Editing a minibinder against a carboxypeptidase regulatory-like domain

The target was a carboxypeptidase regulatory-like domain-containing protein from Marinilabiliaceae.

Target sequence: MRNTLTLLAYILLISLYSCEKEAGEGGMATIRGKVIIEDYNFDFTILRDTYPAQAYDVYIIYGKDEFYSDKIETSYDGYYEFNYLREGDYKIFAYSKDKTLDYNETSERIAIIKEVSITSKKQTVQVEDIIVAK

Starting binder sequence: SLLDKENYSKEDLKEIFKRVFKMMKIIKEMNPVAMQNSNVTSIFKEVIRLYKIFKKNGSLSKKDQKILVKAYKEVEVILEKLKEKKKEWEKRQ

Here is the predicted structure of the unmutated complex.
Amino acid sequence: MRNTLTLLAYILLISLYSCEKEAGEGGMATIRGKVIIEDYNFDFTILRDTYPAQAYDVYIIYGKDEFYSDKIETSYDGYYEFNYLREGDYKIFAYSKDKTLDYNETSERIAIIKEVSITSKKQTVQVEDIIVAK
Amino acid sequence: SLLDKENYSKEDLKEIFKRVFKMMKIIKEMNPVAMQNSNVTSIFKEVIRLYKIFKKNGSLSKKDQKILVKAYKEVEVILEKLKEKKKEWEKRQ
């Protein structure tokens, strides 16, 4: 009896939690941030300069998607903004050279990913700067 | 075939590494989220570890050659599954 009621309560709770909001376009929220370039020498031993990334591709992944749905370029001063978003979870990324390269025979790029949650309909989320190596 | 040998020459190993690194690059660029999967990253780290040994010594032990071939095949499976997932995702967009 008690174990059966506990199981039924657990099943009911799972059902309630499966009704989640769907991340994506069609809302009123905004995600914004900045991309900074760290400009290194060829073997990444010397940081030569740091500056905002102009016209740099920034990508957005909605919810649990495995692939990005949209791409924008940063402004001349390194800022990006994704508008009209629904509540939900997002991943924001830009590509960077991999500073840990010491197998050199390939040019490797990695994604620098920021995880973002929108929890209210008109929220504006300021993302930590995305630092990319050039 | 390149992967069906009992013994791998230095040139065979260079070609295997070239091909596996090419596949790893495609995976990273096609699905950045894959790099958050510990199974994927552990396979990639194993390839990189073997490459460092190969670059230092100019060869791999028989044991390490078997590990490289296994890792190569695992990377192929990851890439093929990713391509199928991407096709399915594109149909829904």

Nothing here rests on binding measurements; every structure and outcome is a computed prediction.

The first step was W89L, and with it the binder was expected to bind far less tightly. In the binder's third helix, W89 had rested against the target's F67, Y68 and S69. With leucine, no reliable bound arrangement emerged. The smaller side chain probably could not cover this aromatic patch as the broad tryptophan ring had.

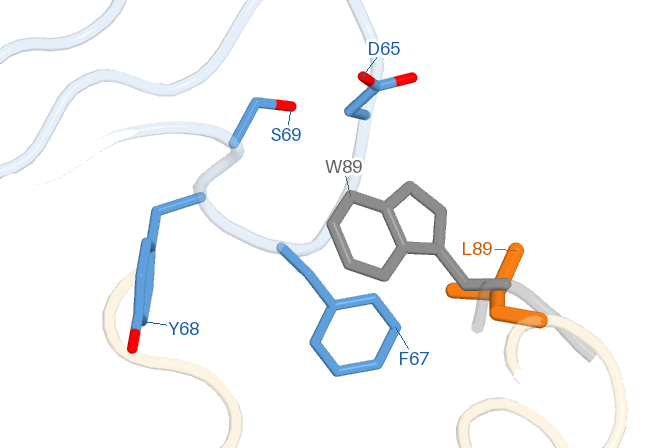
W89L laid onto the earlier design's pose near the target's F67, Y68 and S69, with the old side chain gray, the new one orange and target residues blue. The close-ups each come from a single predicted structure, whose polar contacts are dashed; some don't hold up in repeat predictions, and the text doesn't count them.

For the K28Q and M30G variant, the predicted strength of binding shrank sharply. In the first helix, K28 had formed a salt bridge with the target's E108, while M30 only grazed its F67. The variant had no dependable placement. Glutamine removes the charge and glycine tends to loosen a helix, so either could have been responsible.

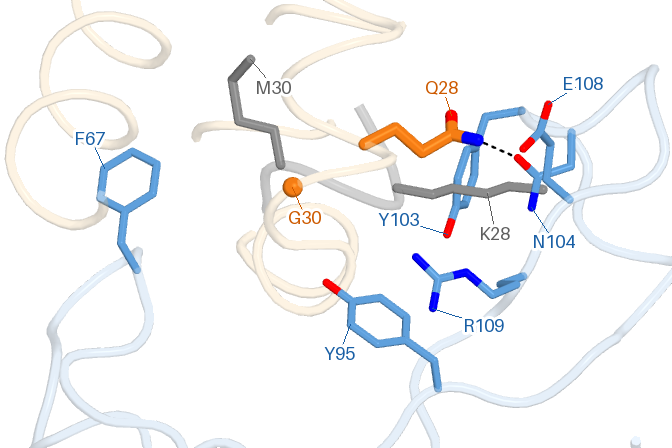
K28Q and M30G, with target residues including F67 and E108.

Applied to the running best, P32M with I48V strongly disfavored binding in the prediction. The binder's loop residue P32 had nestled against the target's F93, Y95 and A111, and I48, in the second helix, had leaned on the target's Y103. Both replacements were hydrophobic, yet the complex became uncertain, suggesting that shape mattered at one or both sites.

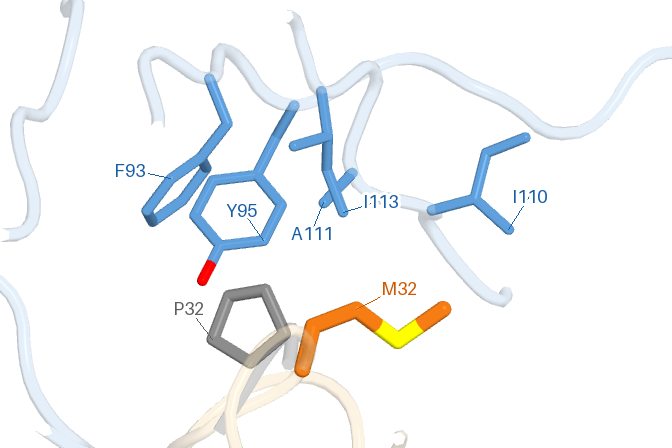
P32M beside the target's F93, Y95 and A111.

The V33L and Y51K change was predicted to be roughly neutral for binding and was not kept. In the loop, V33 had only skimmed the target's I61, E66 and K91, whereas the longer leucine settled against I61 and K91. In the second helix, position 51 traded the target's Y103 for its E105. The binder's F21, P32 and Q36 lost contacts with the target's Y103, Y95 and E115, respectively, so gains and losses may have cancelled.

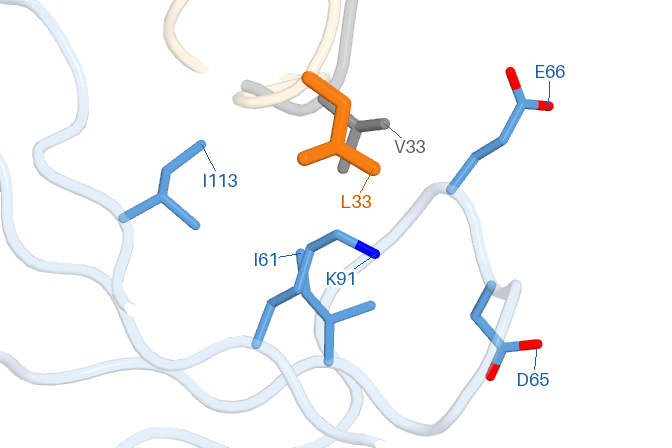
V33L near the target's I61, E66 and K91.

With I48Y and K85Y, the binder was expected to bind much less tightly. I48 had touched the target's Y103, and K85, in the third helix, had lain along its E66 and F67, pairing with the E66 charge. No convincing complex remained. Added bulk or the missing charge could explain this, but the step did not separate them.

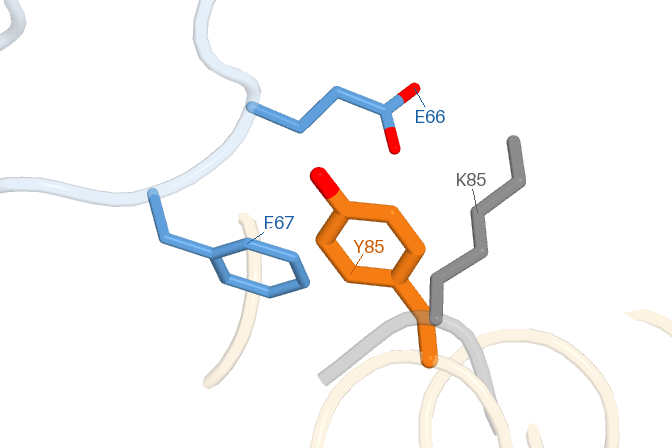
K85Y laid onto the earlier design's pose, beside the target's E66 and F67.

For the P32S variant, the computed strength of binding fell steeply. Proline had sat against the target's F93, Y95 and A111, and with serine the binder could not be placed with certainty. This lone edit showed that the position mattered. Proline probably supplied both a compact nonpolar surface and a stiff loop, something neither serine nor methionine could match.

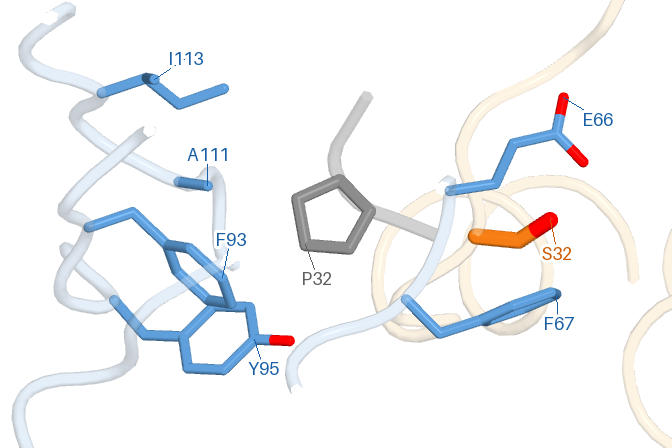
P32S laid onto the earlier design's pose, near the target's F93, Y95 and A111.

Applied to the running best, E29F with V33W heavily disfavored predicted binding. E29, in the first helix, had made a backbone hydrogen bond to the target's Y95, and V33 had lain just within reach of its I61, E66 and K91. The variant's binding arrangement was unresolved. Large rings on either side of the binder's P32 may have crowded the interface.

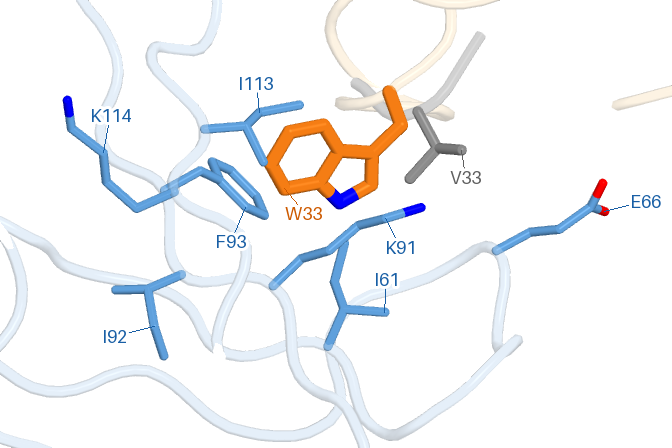
V33W laid onto the earlier design's pose, near the target's I61, E66 and K91.

The K25R and K85V change was predicted to hurt binding badly, and it left no trustworthy complex. K25, in the first helix, had only brushed the target's S107 and E108, and arginine preserved its charge. Valine removed the charge that K85 had paired with the target's E66, making it the likelier culprit, though it was not tested alone.

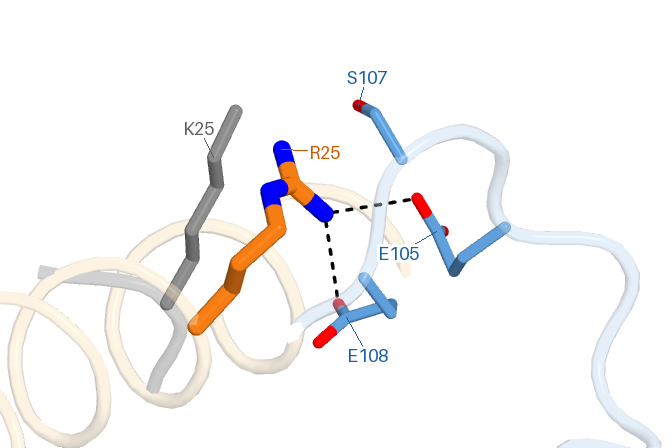
K25R near the target's E105, S107 and E108.

With I48H, the binder was expected to bind more tightly, and this design became the running best. Where isoleucine had touched the target's Y103, histidine lay against its L101 and hydrogen-bonded to its E108. A small ring with polar nitrogens suits a site where a nonpolar side chain neighbors an acid. This apparently outweighed the contacts that the binder's F21, P32 and Q36 lost with the target's Y103, A111 and E115.

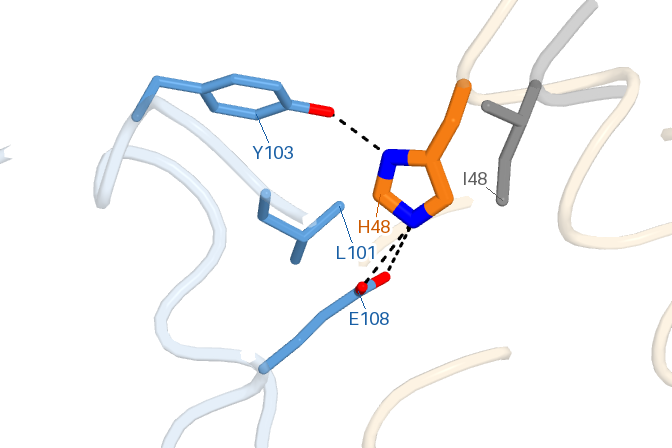
I48H among the target's L101, Y103 and E108.

For the K85R variant, the predicted strength of binding grew, and the edit was carried forward with H48. Arginine kept the salt bridge to the target's E66 and the contact with its F67, and also lay against E66 itself. The binder's N31 gained a hydrogen bond to that same glutamate. Arginine's flat, charged end probably suited an acid next to an aromatic ring.

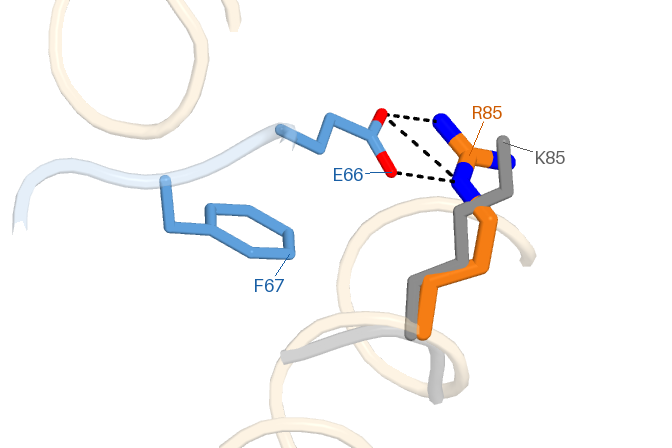
K85R beside the target's E66 and F67.

Applied to the running best, K25S with L82F disfavored binding in the prediction. Position 25 lost its faint touch on the target's S107. In the third helix, L82 had fitted against the target's F67, but phenylalanine only skimmed F67 and E66, and the binder's N31 no longer rested on E66. The larger ring may have fitted poorly, although serine could have contributed.

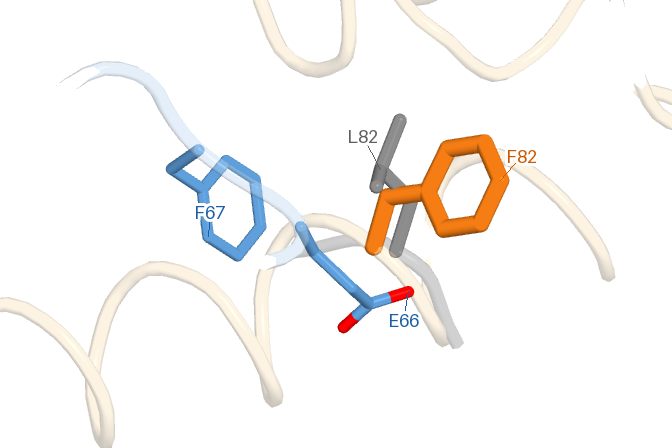
L82F near the target's E66 and F67.

The K86E change was predicted to be about neutral for binding and was set aside. Both side chains at this third-helix position leaned on the target's F67, and elsewhere the binder's K28 gained a salt bridge to the target's D98. Tolerance of a reversed charge suggested that position 86 contributed mainly through its carbon stem.

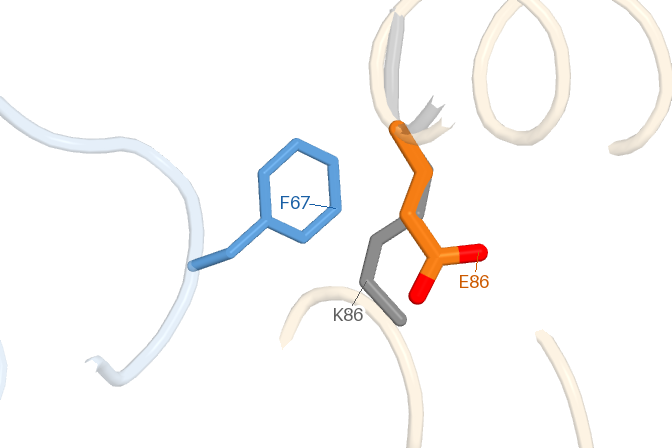
K86E beside the target's F67.

With R85T, the binder was expected to bind less tightly. Threonine still touched the target's F67, but the salt bridge to its E66 disappeared, as did the hydrogen bond from the binder's N31 to E66. A short, uncharged side chain seemed unable to hold that glutamate.

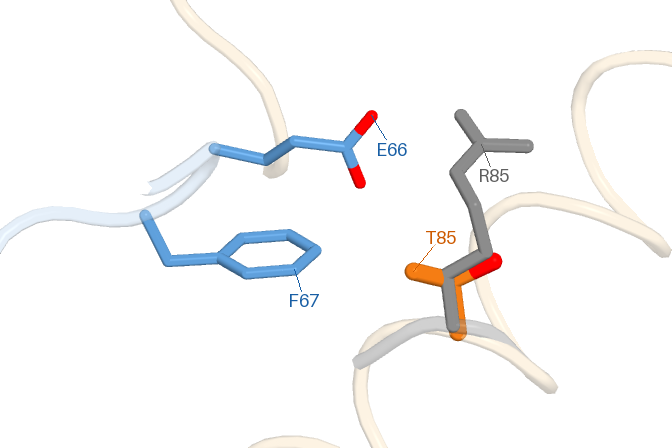
R85T near the target's E66 and F67.

For the L82I and R85V variant, the modelled strength of binding dropped greatly. Both new residues still met the target's F67, but position 85 and the binder's N31 lost their hold on the target's E66, and a new contact there from the binder's V33 did not compensate. Isoleucine and valine also branch close to the backbone, which may have weakened the third helix.

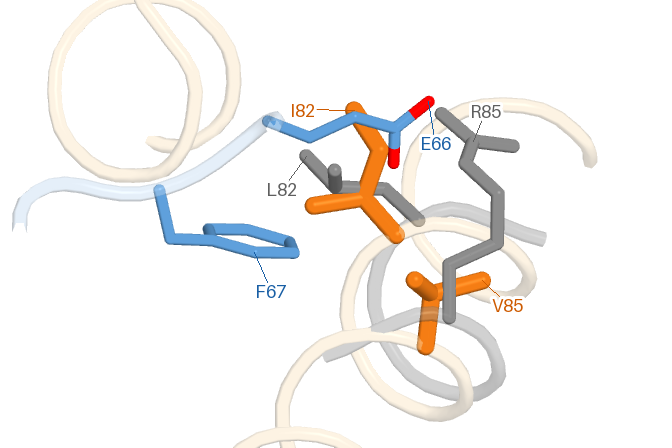
R85V and L82I beside the target's E66 and F67.

Applied to the running best, R85L disfavored predicted binding. Leucine retained contact with the target's F67 but gave up the packing and salt bridge with its E66. Since leucine is comfortable in helices, this pointed to the missing interaction with E66, a reading consistent with every uncharged residue tried here.

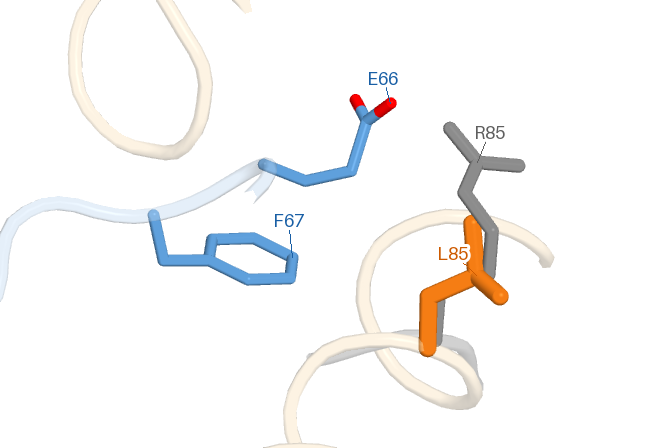
R85L near the target's E66 and F67.

The F21Q and M24R change was predicted to hurt binding severely. In the first helix, F21 had rested on the target's T106 and M24 had grazed its E108; neither replacement kept a lasting contact. The binder's H48 also lost the target's L101 and E108, and its Y51 lost a hydrogen bond to the target's E105. One or both nonpolar residues may have helped position the neighboring helix.

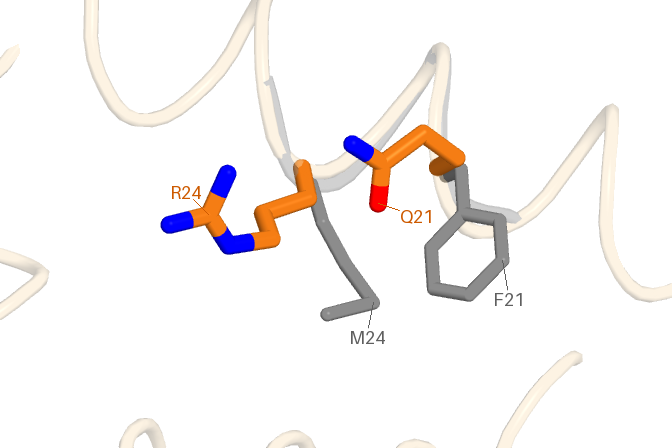
F21Q and M24R, with the old binder laid onto the new pose and no target residue close enough to draw.

With W89Y, the binder was expected to bind less tightly. Tryptophan had lain on the target's F67. Tyrosine kept that contact, touched the target's D65 and hydrogen-bonded to D65 and S69, while the binder's V33 gained contact with the target's E66. These additions did not explain the decline. As with leucine, the loss of tryptophan's broad surface may have mattered more.

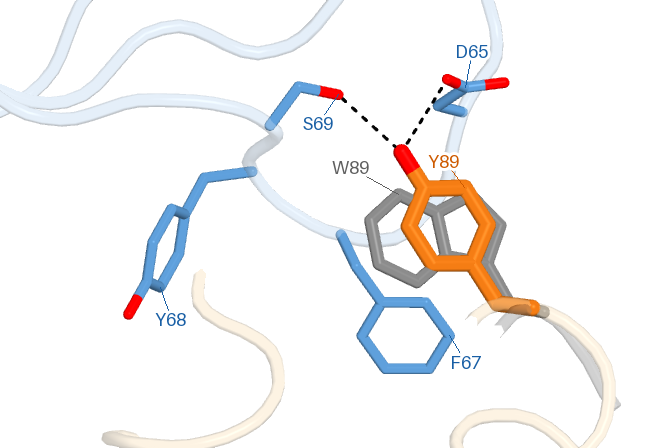
W89Y among the target's D65, F67, Y68 and S69.

For the N31S and V33L variant, the predicted strength of binding rose, and both loop edits joined the running best. Serine kept the hydrogen bond to the target's E66 without asparagine's packing there. Leucine extended position 33 from the target's K91 to its nonpolar I61 as well, and the binder's K28 gained a salt bridge to the target's D98. Neither edit could be credited alone, particularly as V33L had been neutral alongside Y51K.

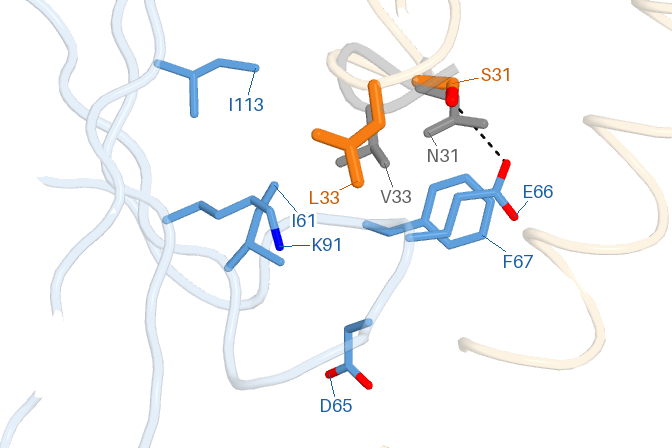
V33L and N31S near the target's I61, E66 and K91.

Applied to the running best, S9N with K28R was roughly binding-neutral in the prediction and was not adopted. Position 9, in a binder loop, had no lasting target contact in either form. R28 preserved the salt bridges to the target's D98 and E108 and added a hydrogen bond to the backbone of its R109. Either positive side chain seemed sufficient.

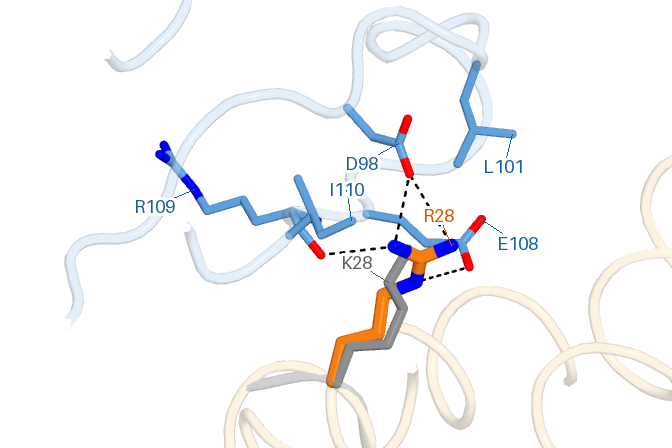
K28R near the target's D98, E108 and R109.

The best design overall carried N31S, V33L, I48H and K85R. It was predicted to bind far better than the starting binder, through an interface modelled with confidence.

Final binder sequence: SLLDKENYSKEDLKEIFKRVFKMMKIIKEMSPLAMQNSNVTSIFKEVHRLYKIFKKNGSLSKKDQKILVKAYKEVEVILEKLKERKKEWEKRQ

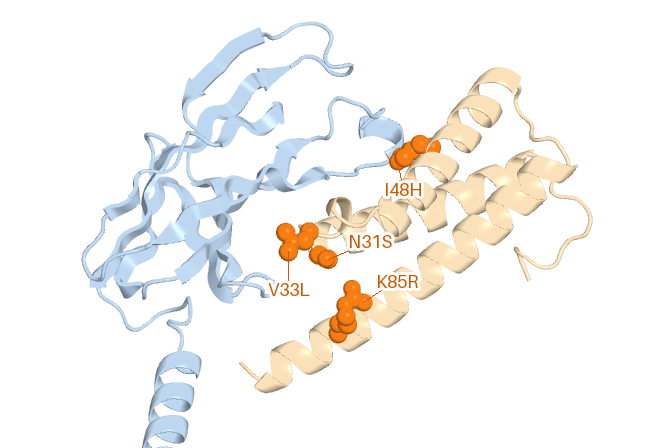
The whole final complex, with the target pale blue, the binder pale orange and side chains that differ from the start shown as orange spheres.

For this target, the predictions favored nonpolar packing bordered by partners for its acidic residues. Around the target's F67, they favored tryptophan at binder position 89, leucine at 82 and arginine at 85 to pair with the target's E66, while 86 accepted either charge. In the binder's loop, they favored proline at 32 against the target's F93, and the combination of serine at 31, bonded to E66, with leucine at 33 against the target's I61 and K91.

Near the target's E108, the predictions favored histidine at binder position 48 and a positive side chain at 28, which also reached the target's D98. The binder's nonpolar F21 and M24 were best retained, though they were only changed together. Its E29 and Y51 also supported the final interface, meeting the target's Y95 and R109, and its E105, respectively. The predictions argued against shrinking W89, replacing P32, removing the charge at 85 or placing large rings at both 29 and 33, and they did not always reward an extra hydrogen bond.